Scientist: The target is a bacterial VOC family protein: MACDRIDHIAIPVSDVAQAVSWYRQQFRCAVTYEDATWAMLEFANLRLAFVLPEQHPPHIAFRHPQAATFGPLKTHRDGTRSCYTSDIAGNVIEMLQDEPVN

The starting antibody Fv, numbered sequentially along its heavy (H:) and light (L:) chains, is: VH: QVQLVQSGAEVRKPGASVTVSCKTSGYTFTKYYIVWVRQAPGQGLEWMGVINPKKGETYFAQKFKGRVTLTRDTSTSTVFMELSSLRSDDTAIYYCARTLNGVDHRSDTLTFEFWGQGTLVTVSS VL: DIVMTQSPLSLPVTPGEAASISCRSSQSLESIEVPNALDWYLQKPGQSPQLLIYLVSRRATGVPHRFSGSGSGTEFTLKISRVEAEDVGVYYCMQSLDDPTFGQGTKVEIK

This is the structural model for those sequences.
């Protein structure tokens, strides 16, 4: 039985550009997106995102074939479809509909 | 350095159309949204709409749907705003602005980081 | 549309004094995906608007530390700890949880 996939982990930072610079200095990874308040780094086994928590909460994003069962899906600017919810412990999680990511 | 330079002032009669251009420089044109905001004399700010210069997709405030058109020319890094069926209460300064967040940002927030100098459009009877 | 209401609409100040501007939204700006999408803009006399504060409390590049923002939900505040002559102009709050809407503006002037 194949396990489900984690799409990305989003961690809070106070300065996105500084965090990107620091991680790129420590690790071999590709920057697939960056602006003043959000970034996405591609690692061999995982995507790591940086957020400003005032704009977007820290979260773990899971790919799920039935993401709509967790709430109405929203189509984001990058074309992905997901909803946000909380797990039983109150952690913010994103349920990403299992479909191609640009 | 990011710059947004708008075309000059326009005078029109009611019922006409006007086009205001916004030429950008100092950044990758297709990476960020361009919004349009207007300000009638002695009044506050009113958001009109937004264009994704990468895809050419647009979205407008309900008040302006059917009268405003946003287009872009990626070869000149320029956005064009056309307002049709002009009325005297369309007299205003029209601003273009670039967003802080890029077009591929997952958040839907819009923050207007850089502004053009404004273009006065006068509609006189 | 979300209605943004500022107070006061006119704020005469003496240089060196503190100033406070409030902004109230017709509905909560909190959401699980975007906690509070609230910005502040300053339009100095004869100029285009300029970004001061975004995401409630983050200062834009080059904005002096005397400007601070706070609030959540429906109530937001911009504070100027010691007003300077260059701070005159009209201050606008703006929400972008939904289609962007601005407050009416608060005109700050030197007495």
């Amino acid at each position: 039985m194949a396990c489900d996939r984690i799409d990305h982990i989003a961690i809070p930072v106070s300065d996105v550009a500084q965090a990107v610079s620091w991680y790129r200095q420590q690790f071999r990874c590709a920057v697939t997106y960056e602006d003043a308040t959000w970034a996405m780094l591609e690692f061999a086994n995982l995507r790591l995102a940086f957020v400003l928590p005032e704009q977007h909460p820290p979260h773990i994003a899971f790919r799920h074939p039935q993401a709509a069962t967790f709430g109405p899906l929203k189509t984001h600017r990058d074309g992905t479809r997901s909803c946000y919810t909380s797990d039983i412990a109150g952690n913010v999680i994103e349920m990403l509909q299992d479909e191609p990511v640009n | 350095q990011v710059q947004l330079v708008q075309s000059g002032a326009e005078v029109r009669k009611p019922g006409a159309s006007v086009t205001v251009s916004c030429k950008t420089s100092g950044y990758t044109f297709t990476k960020y949204y361009i919004v349009w905001v207007r300000q009638a004399p002695g009044q506050g700010l009113e958001w009109m709409g937004v264009i994704n210069p990468k895809k050419g997709e647009t979205y407008f405030a309900q008040k302006f749907k059917g009268r405003v058109t946003l287009t872009r020319d990626t070869s000149t890094s320029t956005v064009f705003m056309e307002l049709s069926s002009l009325r005297s209460d369309d007299t205003a300064i029209y601003y273009c602005a670039r967003t802080l967040n890029g077009v591929d940002h997952r958040s839907d927030t819009l923050t207007f980081e850089f502004w053009g100098q404004g273009t006065l459009v006068t509609v006189s009877s | 549309d979300i209605v943004m209401t500022q107070s006061p609409l006119s704020l005469p100040v003496t240089p060196g004094e503190a100033a406070s501007i409030s902004c109230r939204s017709s509905q909560s700006l909190e959401s699980i995906e975007v906690p509070n999408a609230l910005d502040w803009y300053l339009q100095k006399p004869g100029q285009s608007p300029q970004l001061l504060i975004y995401l409630v409390s983050r200062r834009a590049t080059g904005v002096p530390h005397r400007f601070s923002g706070s609030g959540s939900g429906t109530e937001f505040t911009l504070k100027i700890s010691r007003v300077e002559a260059e701070d005159v102009g009209v201050y606008y709050c703006m929400q972008s949880l939904d289609d962007p809407t601005f407050g009416q503006g608060t005109k700050v002037e030197i007495k």

Colleague: All structures and outcomes here are computed, from comparisons of predicted interfaces, rather than measured.

Scientist: The first step is H:L100W + L:L55H. H:L100 in CDR-H3 rests against target A36 and T37, and L:L55 in CDR-L2 against target E54 and Q55. What happens?

Colleague: Predicted binding is sharply reduced, and no reliable pose emerges. Aromatic rings may fit these target loops less well than leucines, but either mutation could be responsible.

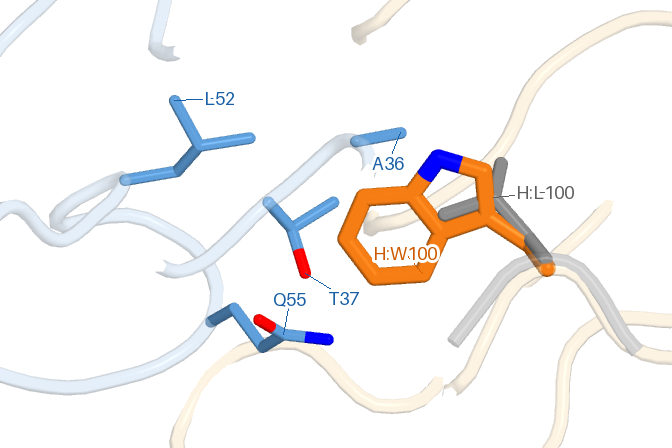
H:L100W is overlaid on the earlier pose near A36, T37, L52 and Q55, with the old side chain gray, the new one orange and target residues blue. Each close-up shows one of several predicted models, with close polar atoms joined by dashes; the text follows the consensus of the predictions, so the two can differ.

Scientist: Next is H:H105S + H:T109P, both in CDR-H3. The histidine lies against target Y33, D35 and W38 and hydrogen-bonds to T37 and Q55. The threonine also bonds to Q55.

Colleague: The pair is expected to hurt, and the complex cannot be placed with confidence. Serine may fill too little space, or proline may distort the loop.

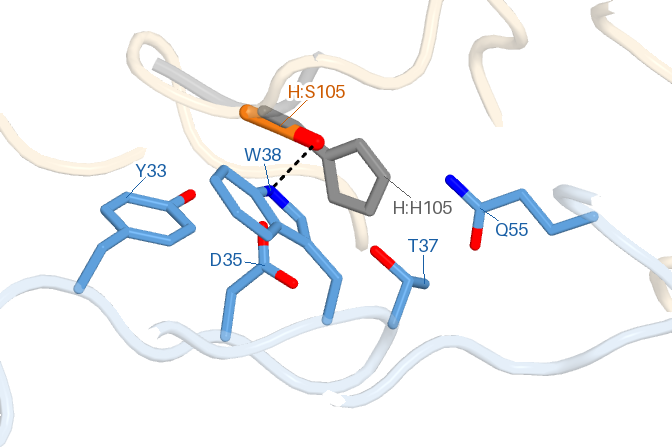
H:H105S is shown with target Y33, D35, T37, W38 and Q55.

Scientist: What about H:R106P? This arginine forms salt bridges with target D78 and E94, bonds to T80 and leans on W38 and H76.

Colleague: Predicted binding is reduced, again without a trustworthy pose. Proline removes the charge facing those acids and constrains the backbone, and both could matter.

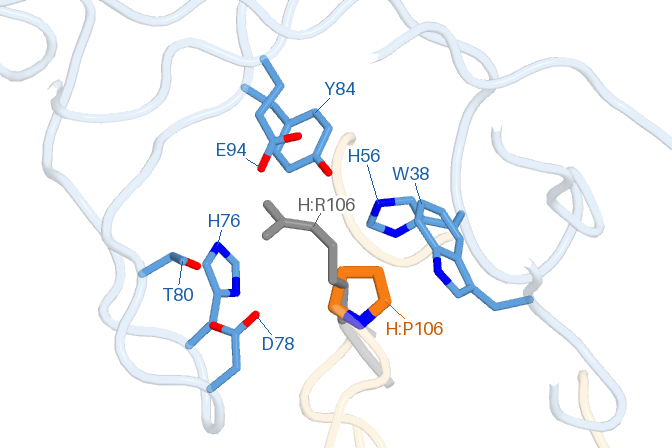
H:R106P is shown with target W38, H76, D78, T80 and E94.

Scientist: Now H:Y33E + H:H105N. The CDR-H1 tyrosine lies against target R77, and the histidine still sits by target Y33, D35 and W38.

Colleague: Predicted binding is improved, so this becomes the parent sequence. H:E33 makes a salt bridge with R77. H:N105 retains the histidine's packing, hydrogen-bonds to D35 and T37, and reaches R77 through a backbone bond. Charge pairing and a compact amide both plausibly contribute.

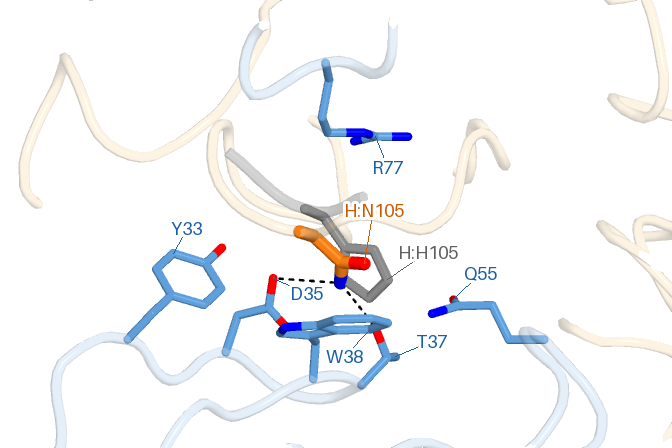
H:H105N is shown with target Y33, D35, T37, W38, Q55 and R77.

Scientist: Then H:N101Q + H:D104G, in CDR-H3? The asparagine bonds to target T37 and Q55 and touches R77, while the aspartate rests on target Y33.

Colleague: This step is expected to help, and both mutations enter the parent sequence. H:Q101 keeps Q55 and R77 but gives up T37, and H:G104 only grazes the target. Nearby, H:S107 gains a hydrogen bond to Q55 and contact with H56. Perhaps the loop settles better, or benefits from shedding an acid near target D78.

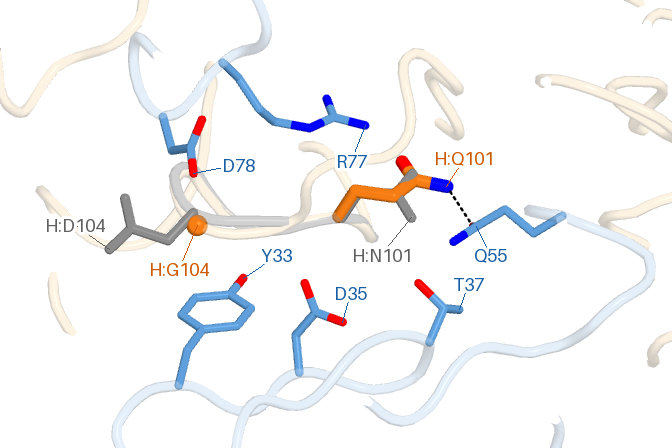
H:N101Q and H:D104G are shown with target Y33, D35, T37, Q55, R77 and D78.

Scientist: How does H:G104K + H:N105T fare? The glycine skims target Y33, W38 and D78, and the asparagine bonds to D35 and T37.

Colleague: It reduces predicted binding. The lysine reaches Y33 and D78 without forming a salt bridge, and the threonine keeps D35 but loses T37 and W38. H:Q101 and H:S107 also lose their bonds to Q55, suggesting a disturbance across the loop.

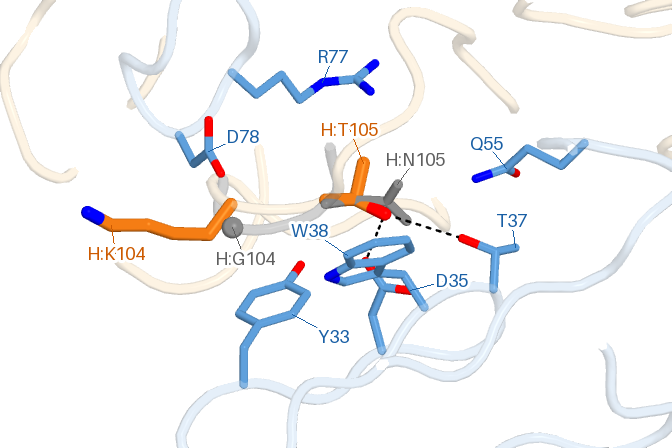
H:N105T and H:G104K are shown with target Y33, D35, T37, W38, Q55, R77 and D78.

Scientist: And H:N105H alone, restoring the original residue where asparagine bonds to target D35 and T37?

Colleague: Predicted binding is greatly reduced. Histidine bonds to T37 and Q55, but its side chain misses the D35 bond, and H:S107 loses its bond to Q55. This isolates the position: in the present loop, the smaller amide seems to fit the polar network much better.

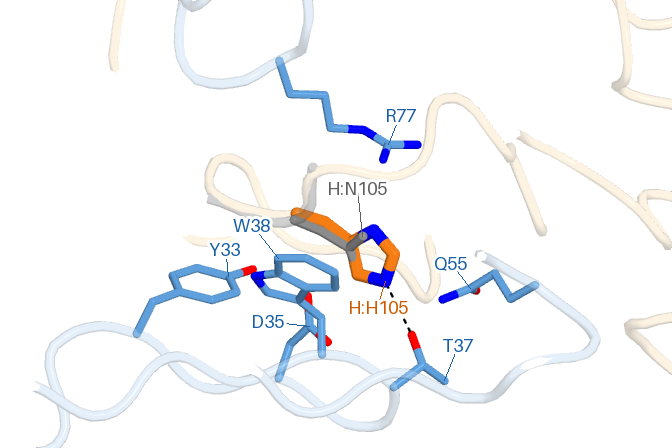
H:N105H is shown with target Y33, D35, T37, W38, Q55 and R77.

Scientist: Take H:G104F + L:Y54W. The glycine has little contact, and the framework tyrosine just brushes target T37.

Colleague: Together they are expected to hurt. Phenylalanine meets target Y33 and D78, and tryptophan meets T37 and L52. However, H:S107 loses its Q55 bond and L:N36 lets go of E54. The added bulk may displace more useful contacts.

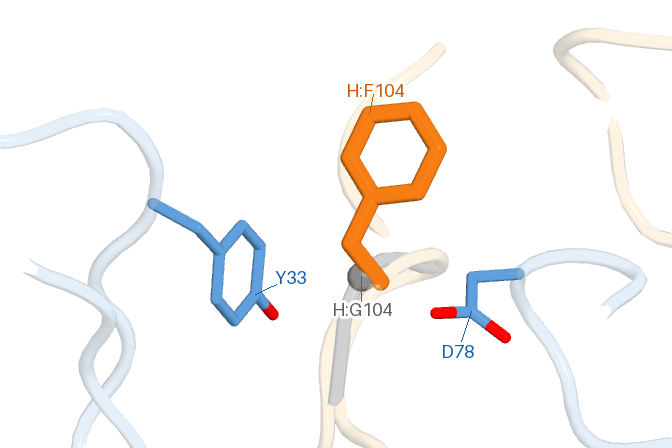
H:G104F is shown with target Y33 and D78.

Scientist: What does H:S107Y do? The serine bonds to target Q55, touches H56 and makes a backbone bond with R77.

Colleague: Predicted binding is reduced. Tyrosine lies against W38, Q55 and H56, but both of the serine's bonds disappear, as do the H:Q101 bond to Q55 and the H:D108 bond to H76. The ring probably crowds a site suited to a small hydroxyl side chain.

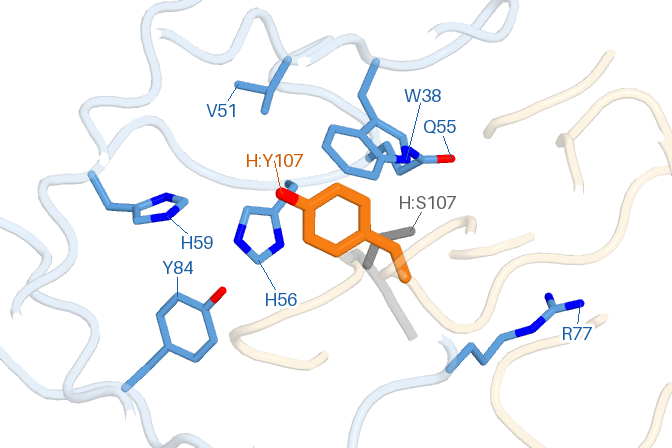
H:S107Y is shown with target W38, Q55, H56 and R77.

Scientist: Suppose the step is H:G102D + H:S107Y. The serine is as before, and the glycine's backbone bonds to target Y33 and D35.

Colleague: That is expected to hurt badly. The tyrosine sits as it did, while the aspartate keeps the backbone bond to D35 but loses the one to Y33. The drop exceeds that of H:S107Y alone, so H:G102D seems to add a cost, perhaps by putting an acid against D35.

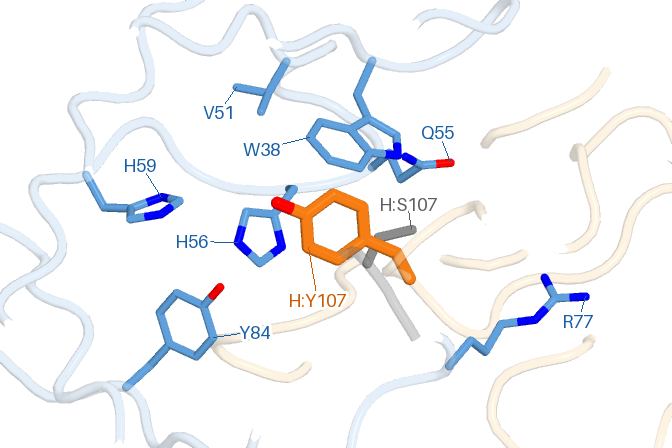
H:S107Y is shown with target W38, Q55, H56 and R77.

Scientist: Next comes H:N105I + L:P35H. The asparagine bonds to target D35 and T37, and the CDR-L1 proline rests against target E54 and Q55.

Colleague: The combination reduces predicted binding. Isoleucine touches target Y33 and W38 but loses the hydrogen bonds. L:H35 gains bonds to the backbone of P53 and Q55. The loss at H:105 may outweigh that gain, though the effects are not separated.

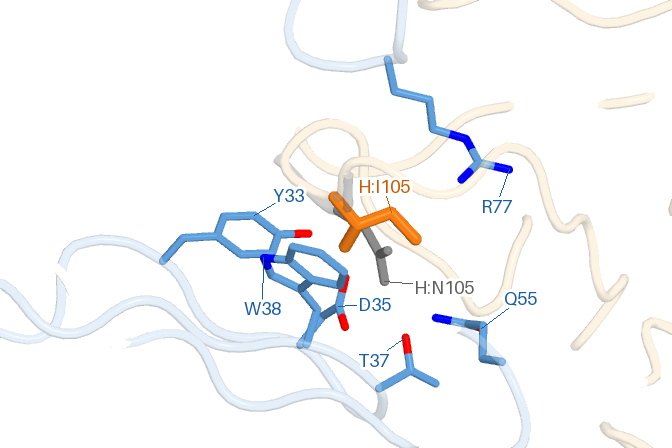
H:N105I is shown with target Y33, D35, T37, W38, Q55 and R77.

Scientist: What of H:N105Y + H:R106Y? Beside that same asparagine, the arginine now pairs with target D7 and D78 and leans on W38, close to the like-charged R47.

Colleague: Predicted binding is steeply reduced. H:Y105 moves to bond with target S82 and E94, and H:Y106 with H8 and H59. These new contacts apparently cannot replace the salt bridges and the bonds to D35 and T37.

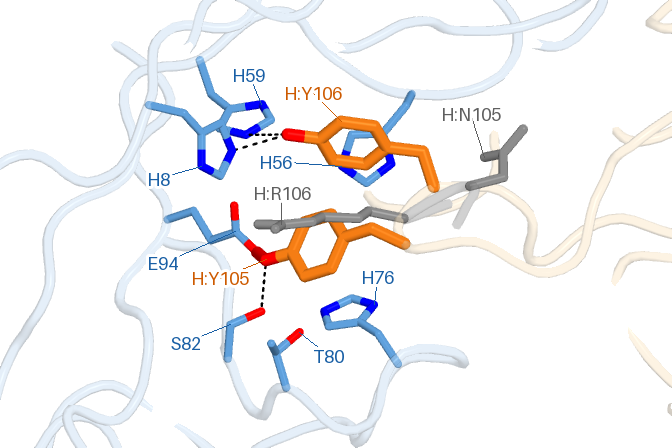
H:R106Y and H:N105Y are shown with target H8, H56, H59, H76, T80, S82 and E94.

Scientist: And H:R106G + L:R58Y? The first arginine pairs with target D7 and D78. The second, in CDR-L2, pairs with target E54, touches L52 and bonds to the S14 backbone.

Colleague: A large reduction in binding is predicted. Glycine leaves almost no contact, and tyrosine keeps L52 but trades the E54 salt bridge for a hydrogen bond. Losing positive charge opposite target acids is a likely cause, with each mutation's share unknown.

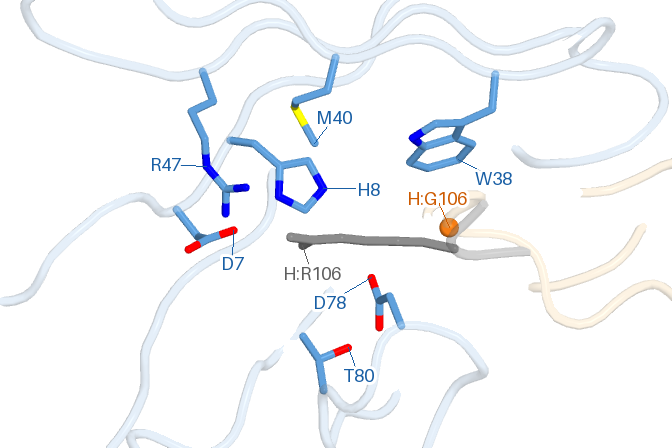
H:R106G is shown with target D7, W38, R47, D78 and T80.

Scientist: How about L:P35R alone, replacing the proline against target E54 and Q55?

Colleague: Predicted binding is greatly improved, and this is the new parent sequence. Arginine hydrogen-bonds to the P53 backbone, pairs backbone to backbone with Q55, and lies along Q55 and P57. Unlike proline, it has a backbone NH to donate, which probably suits this target loop. Histidine made similar contacts, so its benefit may have been masked by H:N105I.

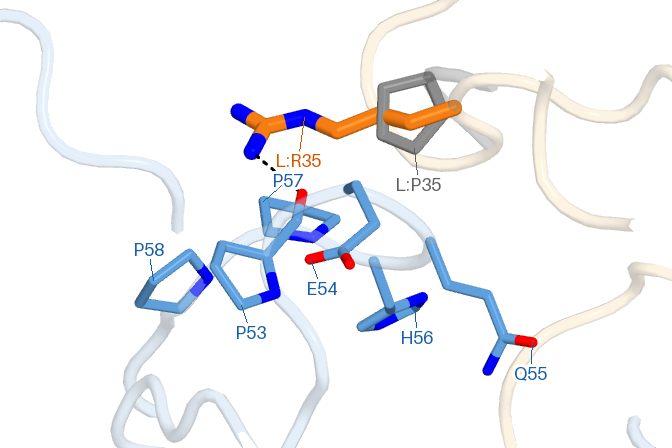
L:P35R is shown with target P53, E54, Q55 and P57.

Scientist: Now L:I32V, in CDR-L1, where isoleucine sits on target Y84, T85 and V92.

Colleague: Predicted binding is essentially unchanged, and the parent sequence keeps isoleucine. Valine only grazes P57 and Y84, so the lost packing seems to contribute little.

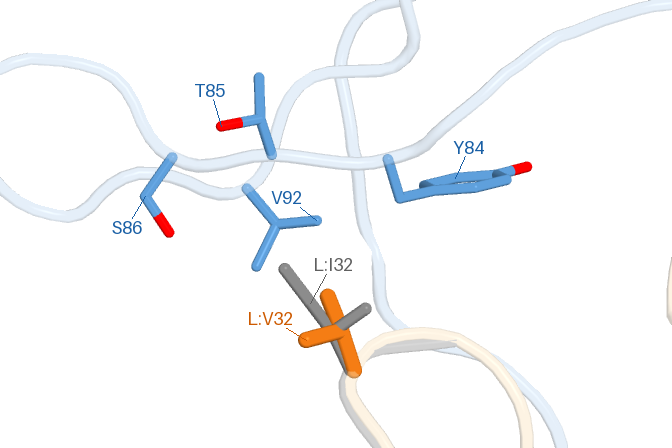
L:I32V is shown with target Y84, T85, S86 and V92.

Scientist: What about H:V103I + H:S107W? The valine pairs backbone to backbone with target D78, and the serine bonds to Q55 and R77.

Colleague: They are expected to hurt severely. Isoleucine loses the D78 bond, and tryptophan lies against W38 and H56 without the serine's bonds. Even H:K31 and H:N52, in other loops, lose their bonds to the target. As with tyrosine, bulk at H:107 may shift the fit, though H:V103I could share the blame.

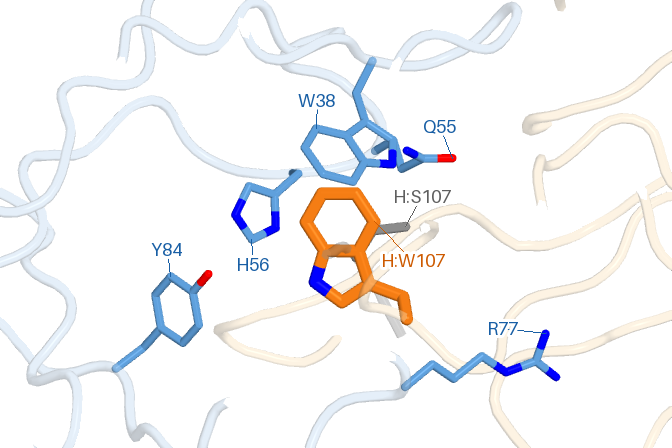
H:S107W is shown with target W38, Q55, H56 and R77.

Scientist: Which design is best overall?

Colleague: The one carrying H:Y33E + H:N101Q + H:D104G + H:H105N + L:P35R, whose predicted binding is greatly improved over the start, with a confidently modelled interface: VH: QVQLVQSGAEVRKPGASVTVSCKTSGYTFTKYEIVWVRQAPGQGLEWMGVINPKKGETYFAQKFKGRVTLTRDTSTSTVFMELSSLRSDDTAIYYCARTLQGVGNRSDTLTFEFWGQGTLVTVSS VL: DIVMTQSPLSLPVTPGEAASISCRSSQSLESIEVRNALDWYLQKPGQSPQLLIYLVSRRATGVPHRFSGSGSGTEFTLKISRVEAEDVGVYYCMQSLDDPTFGQGTKVEIK

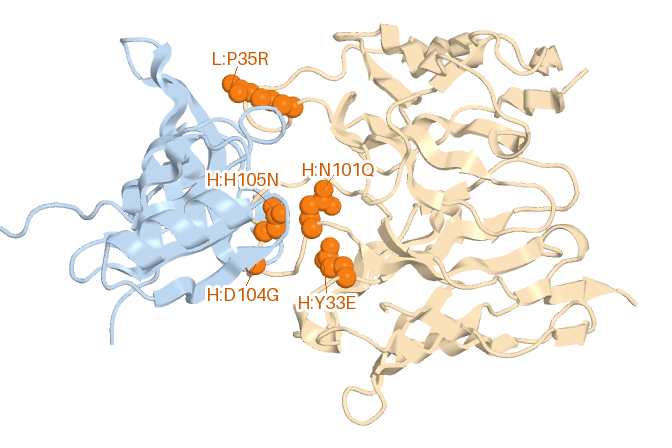
The final complex shows the target in pale blue, the binder in pale orange and the changed side chains as orange spheres.

Scientist: So what does this target want from a binder?

Colleague: The predictions favor a CDR-H3 rich in hydrogen bonds: asparagine at H:105 for target D35 and T37, serine at H:107 for Q55, and glycine at H:102 for backbone contact with Y33 and D35. Glutamine at H:101 and glycine at H:104 are favored as a pair.

They also favor matched charges, with H:R106 facing D78 and neighboring acids, H:E33 facing R77 and L:R58 facing E54, although the last two were only changed alongside other mutations. Arginine at L:35, bonding to the target backbone at P53 and Q55, gives the clearest single gain, while L:32 tolerates a smaller aliphatic residue.

They argue against proline at H:106, an acid at H:102, and large aromatic residues in the middle of CDR-H3, where extra packing repeatedly comes at the expense of hydrogen bonds.